The target was a DUF2845 domain-containing protein from a Burkholderiaceae bacterium.

Target sequence: MVSTAIALAALAGCSSSKQLSDGTMLGTMTTQQVPLVMIDGKSYRLAPGARIVGANNSSVTPNQVPPNSNVRYRVDASGQITQVWILPPQQ

Starting minibinder sequence: SLATMLDQIVWNAGQFIRISVENGKDIEDVKSGLNIVIDLFAYILKKKAMPSEEVKWFIKQLIKAAEEFGKELFKEEIEKMKKLLQQ

Modelled complex:
Amino acid sequence: MVSTAIALAALAGCSSSKQLSDGTMLGTMTTQQVPLVMIDGKSYRLAPGARIVGANNSSVTPNQVPPNSNVRYRVDASGQITQVWILPPQQ
Amino acid sequence: SLATMLDQIVWNAGQFIRISVENGKDIEDVKSGLNIVIDLFAYILKKKAMPSEEVKWFIKQLIKAAEEFGKELFKEEIEKMKKLLQQ
Repeated sequence: MVSTAIALAALAGCSSSKQLSDGTMLGTMTTQQVPLVMIDGKSYRLAPGARIVGANNSSVTPNQVPPNSNVRYRVDASGQITQVWILPPQQ
Repeated sequence: SLATMLDQIVWNAGQFIRISVENGKDIEDVKSGLNIVIDLFAYILKKKAMPSEEVKWFIKQLIKAAEEFGKELFKEEIEKMKKLLQQ
């Protein structure tokens, strides 16, 4: 039923008010020890196939991400990050 | 710790799988590296150096990456890993 799916999605995704309609989320990321990252105080694991894309649409490694980078990211059903887009600074 | 090191090994192996398929090169080198990782999984399971459920979780993560990006290219390696899950 739709209500059950909505409730589960709301609980899983309500850690950030920056959630977008395509299911991606917004946050501020710092790489800890690969494959672990911190986004808005929550620890995530990068999935083994995860891709991180810089502002010029090129791949970067997690160690190349500046601390406190603004990112858009996608999380899979198991709670691992599958994609990160590094956003340009506001201004 | 052994679990932390294995997590890093598995994550990097998944990256090499994805990158080799996307670039269309180095496939044989990645298969060779995967077989080294598979031997490491088998050794850890044999020696019970970690709880078997933890090792199997890592094996499943690597299978998922291999199936997502190169299911036919890495079919033999995937089958070897699935066999380890049956121990």

All structures and binding outcomes described here were computational predictions, and none was measured.

Round 1 introduced E22Y/K64Q, which was predicted to come out far behind the starting design, the initial reference. Binder E22 on helix 1 had formed a salt bridge with target R51, and binder K64 on helix 3 another with target D76. The substitutions removed both binder charges, and the variant could not be placed reliably on the target. Lost charge pairing was a plausible cause, although the two effects could not be separated.

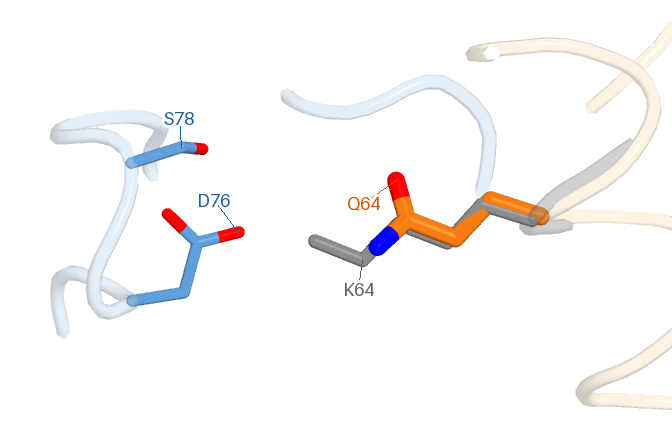
K64Q near target D76 and S78, with the variant overlaid on the earlier pose (old side chain gray, new side chain orange, target residues blue). Here and below, any dashes link polar atoms that lie close in one sampled model; the description keeps to bonds found in a majority of the models.

In round 2, the V10A/Q15R/R18I/F69M form performed far worse than the reference in the predictions, with no dependable binding mode. Binder Q15 and R18 had hydrogen-bonded to the backbone of the target loop P48–A50, while F69 rested on target G49 and V10 grazed target R45 and P48. Isoleucine lacks the hydrogen-bond donors of R18, and arginine is longer than Q15, so the polar fit to this loop may have been disrupted.

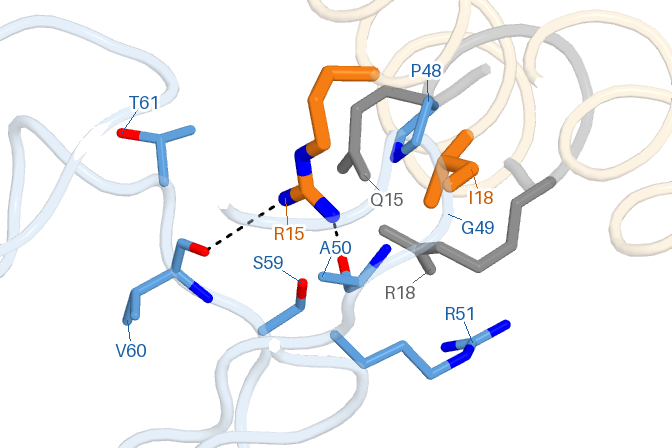
Q15R and R18I with target P48–R51 and S59–T61.

Versus the reference, V10A/Q15M/K64L in round 3 was predicted to bind far worse, and no convincing complex emerged. Methionine could not replace the amide hydrogen bonds from binder Q15 to the target backbone, and leucine could not pair with target D76 as K64 had. Either loss, or the smaller side chain at position 10, may have contributed.

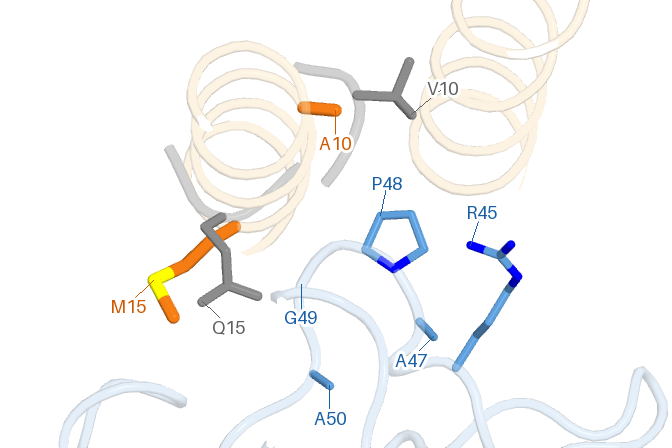
Q15M and V10A with target R45 and A47–A50.

Round 4 tested W11Y alone, and the binder was computed to be tighter than the reference. Binder W11 had lain against target V34, P35, L46, P48 and P62 and hydrogen-bonded to the backbone of L46 and A47. Tyrosine gave up those bonds but kept the packing and extended it to target A47, while binder V10 settled against target P48. The smaller aromatic ring apparently fitted this nonpolar patch better. The variant became the reference.

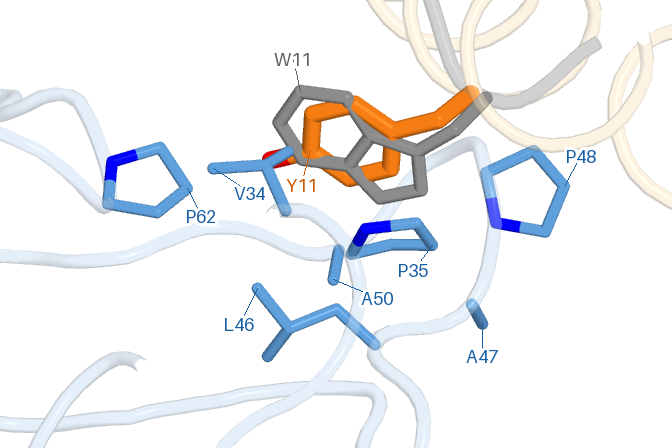
W11Y among target V34, P35, L46, A47, P48 and P62.

Y11D/R18I, in round 5, was predicted to be a large setback and yielded no reliable pose. Aspartate put a short, charged group where the ring of binder Y11 had covered nonpolar target residues, and burying such a charge is generally costly. R18I also removed the group that bonded to the backbone of target G49, so the loss could not be assigned to position 11 alone.

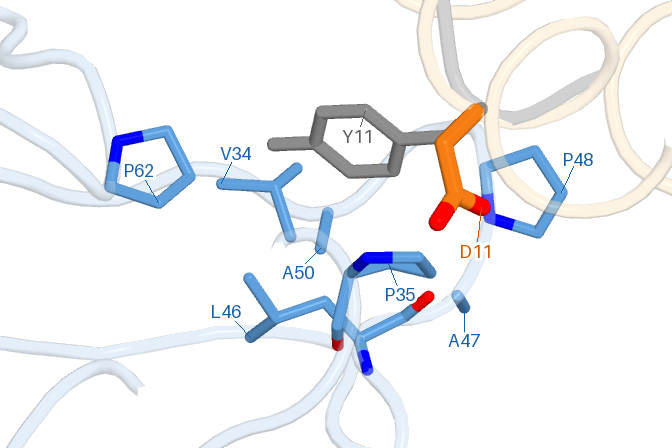
Y11D overlaid on the earlier pose, among target V34, P35, L46, P48 and P62.

With Q8H/R18I/E22R in place in round 6, the target was expected to be engaged far less well than by the reference, and the binder's placement was uncertain. Binder Q8 and R18 had bonded to the backbone of target V34 and G49, respectively. Besides altering both donors, the variant put a positive charge opposite target R51, probably turning the attraction supplied by E22 into repulsion.

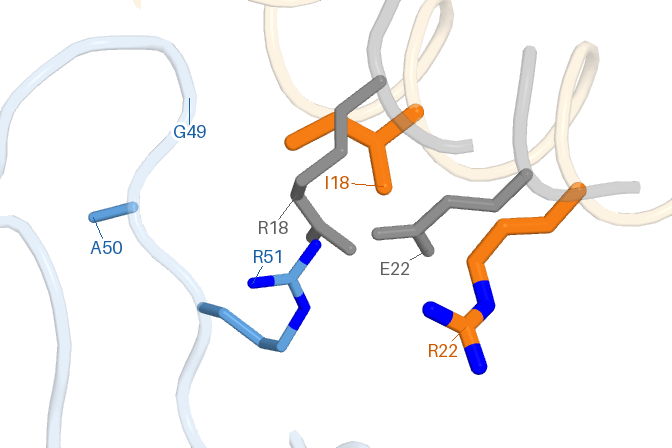
R18I and E22R overlaid on the earlier pose, beside target G49, A50 and R51.

Round 7 introduced I36S/Q61E, which was predicted to come out about level with the reference. Binder E61 kept the hydrogen bond to target Q80 and added a salt bridge with target R45, but the bridge from binder K64 to target D76 was lost. The gain and loss may have offset each other. Binder position 36, on helix 2, made no lasting target contact in either form, and neither substitution was retained.

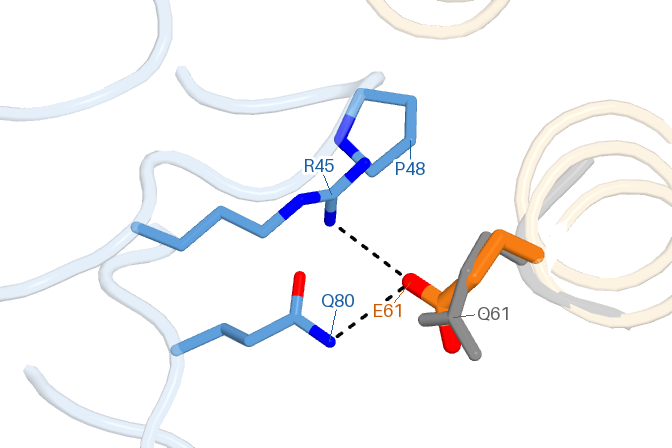
Q61E with target R45, P48 and Q80.

In round 8, the Q61D/L73E form performed better than the reference in the modelling and replaced it. Binder D61 exchanged the hydrogen bond to target Q80 for a salt bridge with target R45 and packing against P48. Since glutamate had also reached R45 without a net gain, the fit of the shorter side chain may have mattered more than its charge. Binder position 73, on helix 4, stayed off the interface, but a contribution from it was not excluded.

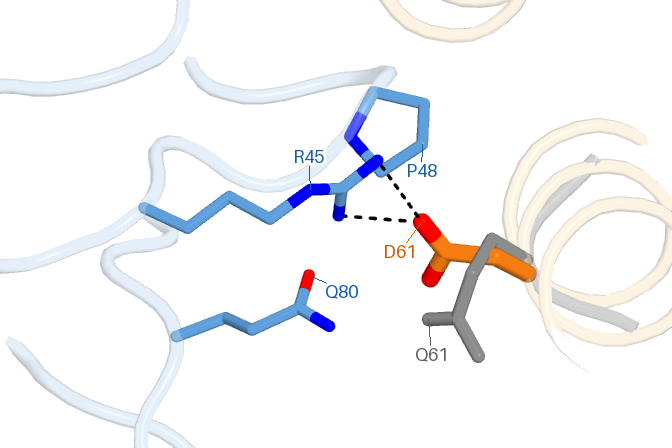
Q61D with target R45, P48 and Q80, the old binder overlaid on the new pose.

Relative to this reference, D61Y in round 9 was predicted to bind far worse, with no trustworthy pose. The substitution removed the carboxylate that paired with target R45 and introduced a bulky ring beside target P48. Because neutral glutamine had been tolerated here, crowding seemed a likelier explanation than loss of charge alone.

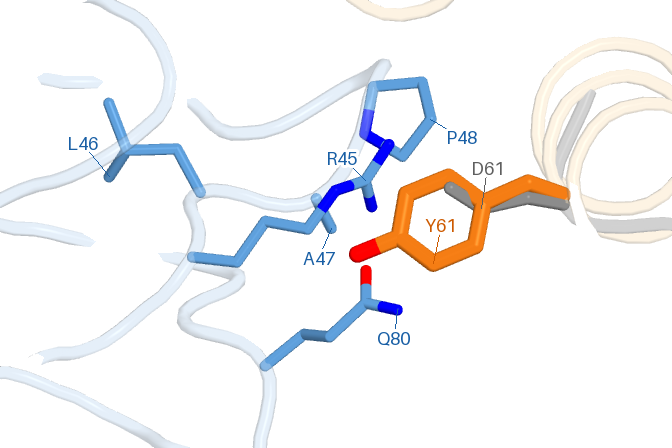
D61Y overlaid on the earlier pose, beside target R45–P48 and Q80.

Round 10 tested D7A/W57S/K60R, giving a binder expected to be tighter than the reference. Binder A7 kept the contact with target P35 but lost the packing and salt bridge that D7 had made with target R45. Serine at binder position 57 no longer reached R45, and position 60 remained out of steady contact. Binder D61 also released R45 and bonded to target Q80, while T4 gained packing against target Q33 and Y11 lost it against target A47. Close engagement of R45 thus appeared dispensable, and all three substitutions were carried forward.

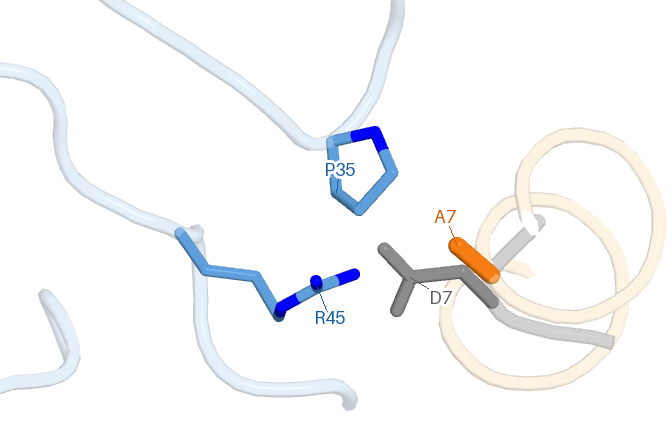
D7A with target P35 and R45.

E22W, in round 11, was a large predicted setback that left no credible model of the complex. Tryptophan removed the salt bridge from binder E22 to target R51 and added considerable bulk. An indole can stack against arginine, but this single substitution suggested that the site was much better served by a carboxylate.

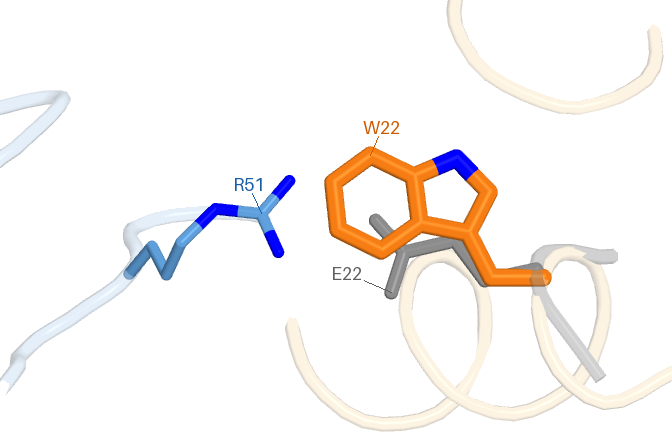
E22W overlaid on the earlier pose, beside target R51.

With A7Y/V10L/R18Q/F69T in round 12, modelled engagement of the target was far worse than for the reference, and no pose was well supported. Binder A7 and V10 had sat against target P35 and P48, respectively, where larger side chains may have held helix 1 away from the surface. R18Q also shortened a side chain that had reached target G49 and R51, and F69T removed the ring lying on target G49.

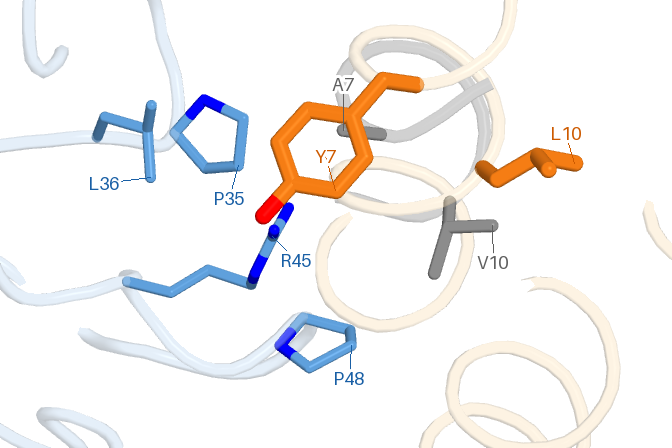
A7Y and V10L overlaid on the earlier pose, with target P35, L36, R45 and P48.

Round 13 made the reversion A7D, which was predicted to fall behind the reference. Binder D7 and D61 both recovered their salt bridges with target R45, while binder T4 lost its packing against target Q33. This isolated a preference for alanine over aspartate at position 7. The bridges may not have repaid the cost of stripping water from the charged groups, or may have drawn the start of helix 1 away from the target.

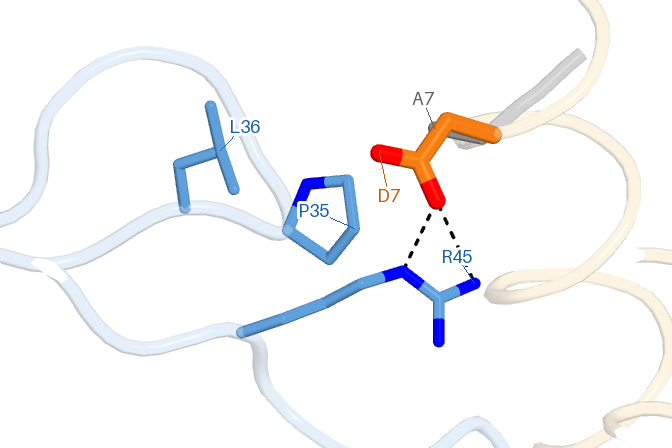
A7D with target P35, L36 and R45.

In round 14, the A7Y/G14M/Q15F/A65N form was computed to perform far worse than the reference and could not be positioned with confidence. Every substitution added volume: binder A7 had rested on target P35, and G14 and A65 had only brushed target P48 and G49. Phenylalanine also removed the amide through which binder Q15 bonded to that loop. Crowding and lost hydrogen bonds were both plausible causes.

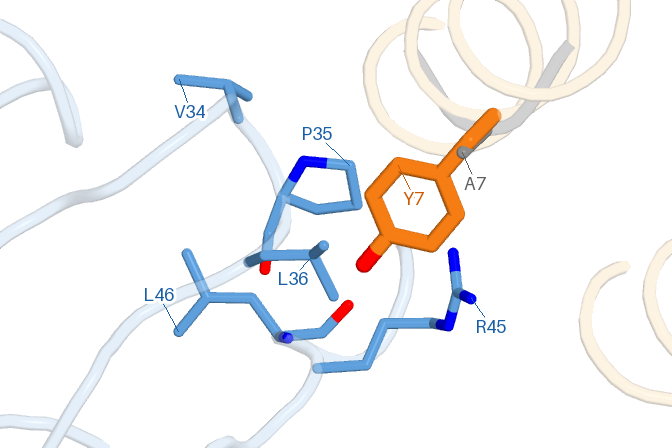
A7Y overlaid on the earlier pose, with target V34–L36, R45 and L46.

Compared with the reference, Y11W/Q15L/F58D/F69L in round 15 was predicted to bind far worse. Binder L15 lost the hydrogen bonds to target P48 and A50, L69 lost contact with target G49, and position 58 remained marginal to target R45. Binder W11 left target P35 and bonded to the backbone of G49 and A50, suggesting a shift of helix 1. New packing of binder Q8 on target V34 and binder A65 on target P48 evidently did not compensate.

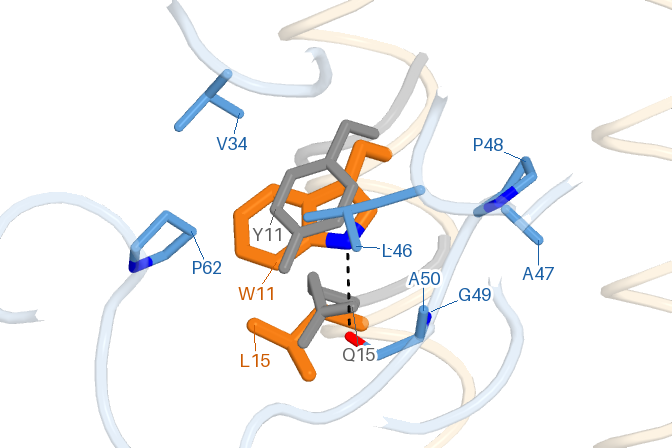
Y11W and Q15L with target V34, L46–A50 and P62.

Round 16 tested T4I/V55A/I59V/A65V, and predicted binding was tighter than for the reference. Binder I4 kept the contact with target Q33 and also reached L36, while V65 turned a glancing contact with target P48 into packing. Binder Q8 and R18 gained hydrogen bonds to the backbone of target V34 and A50, respectively, although F69 left target G49. Binder positions 55 and 59 made no persistent contact, so added nonpolar surface at 4 and 65 was the likeliest explanation, though it was not isolated. All four substitutions entered the reference.

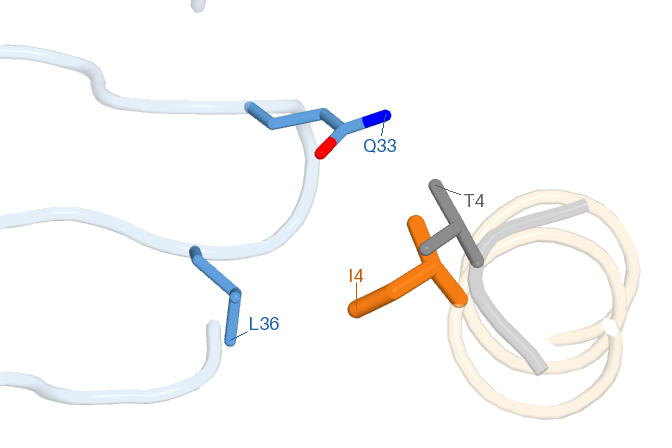
T4I with target Q33 and L36.

V10L/K64M, in round 17, was modelled as a large setback. Binder L10 still lay against target P48, but M64 lost the salt bridge with target D76, and binder R18 lost its bond to target A50. The missing charge may have mattered, yet the same bridge had disappeared without net cost in round 7, so displacement by the larger leucine was also possible.

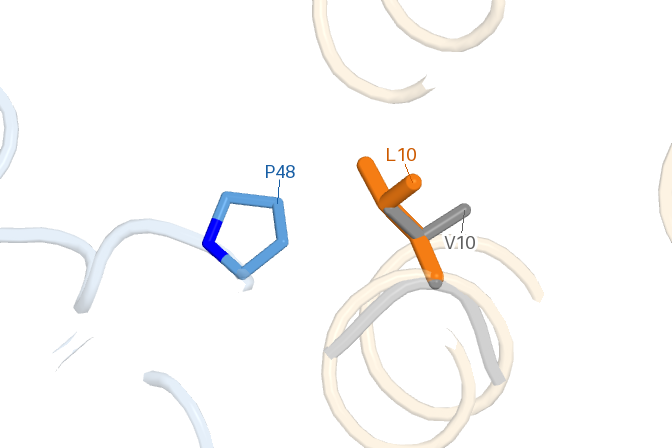
V10L beside target P48.

With Q15M/V65R in round 18, the target was predicted to be engaged about as well as by the reference. Binder M15 lost the hydrogen bonds to target P48 and A50, but R65 bonded to the P48 backbone and lay along target A47, P48 and T82. Binder Y11 left target V34 and gained bonds to the backbone of G49 and A50, while binder R18 released A50. The new bonds to the loop may have compensated for those lost. The reference was kept.

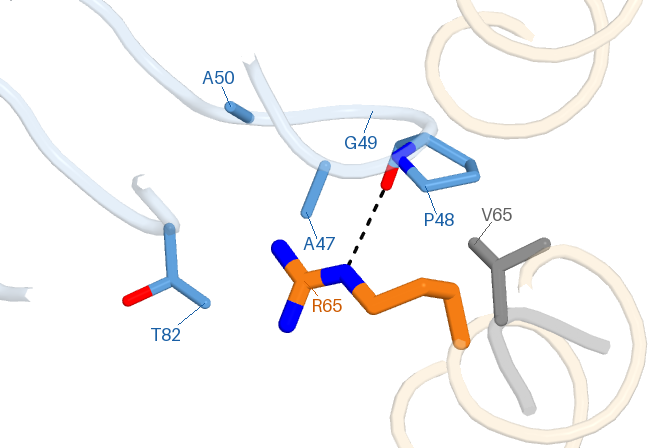
V65R with target A47–A50 and T82.

The best design overall was that of round 16, which carried T4I/D7A/W11Y/V55A/W57S/I59V/K60R/Q61D/A65V/L73E. It was predicted to bind far better than the starting design, with a confidently modelled interface.

Final sequence: SLAIMLAQIVYNAGQFIRISVENGKDIEDVKSGLNIVIDLFAYILKKKAMPSEEAKSFVRDLIKVAEEFGKEEFKEEIEKMKKLLQQ

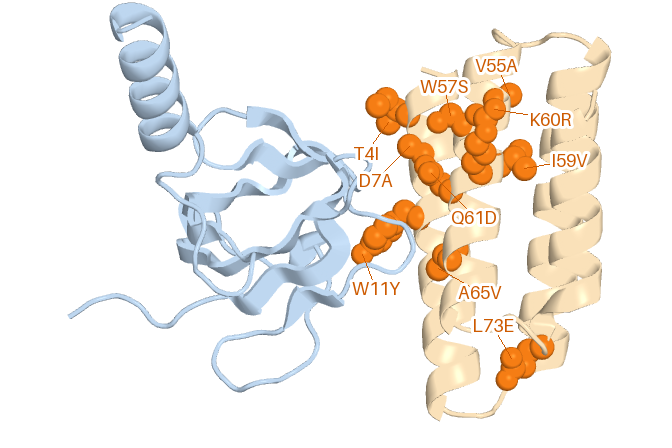
The final complex, with the target in pale blue, the binder in pale orange and side chains that differ from the start as orange spheres.

Overall, the predictions favored close nonpolar packing combined with hydrogen bonds to the target backbone, carried by binder helices 1 and 3. Tyrosine was preferred at binder position 11, against target V34, P35, L46 and P62. Around it, the favored design used aliphatic side chains: I4 against target Q33 and L36, A7 against target P35, and V10 and V65 against target P48. Its hydrogen-bond donors were Q8, facing target V34, and Q15 and R18, facing the target loop P48–A50. Binder E22 and K64 complemented target R51 and D76, and the short D61 fitted between target P48 and Q80.

The predictions disfavored large aromatic residues at binder positions 22 and 61, and aspartate at position 7 despite its salt bridge with target R45. Variants that enlarged positions 7, 10 or 14, put a charge at 11, or replaced R18 or K64 also fared poorly, though always alongside other substitutions. Replacement of binder Q15 was tolerated only when other residues took over hydrogen bonding to the target loop.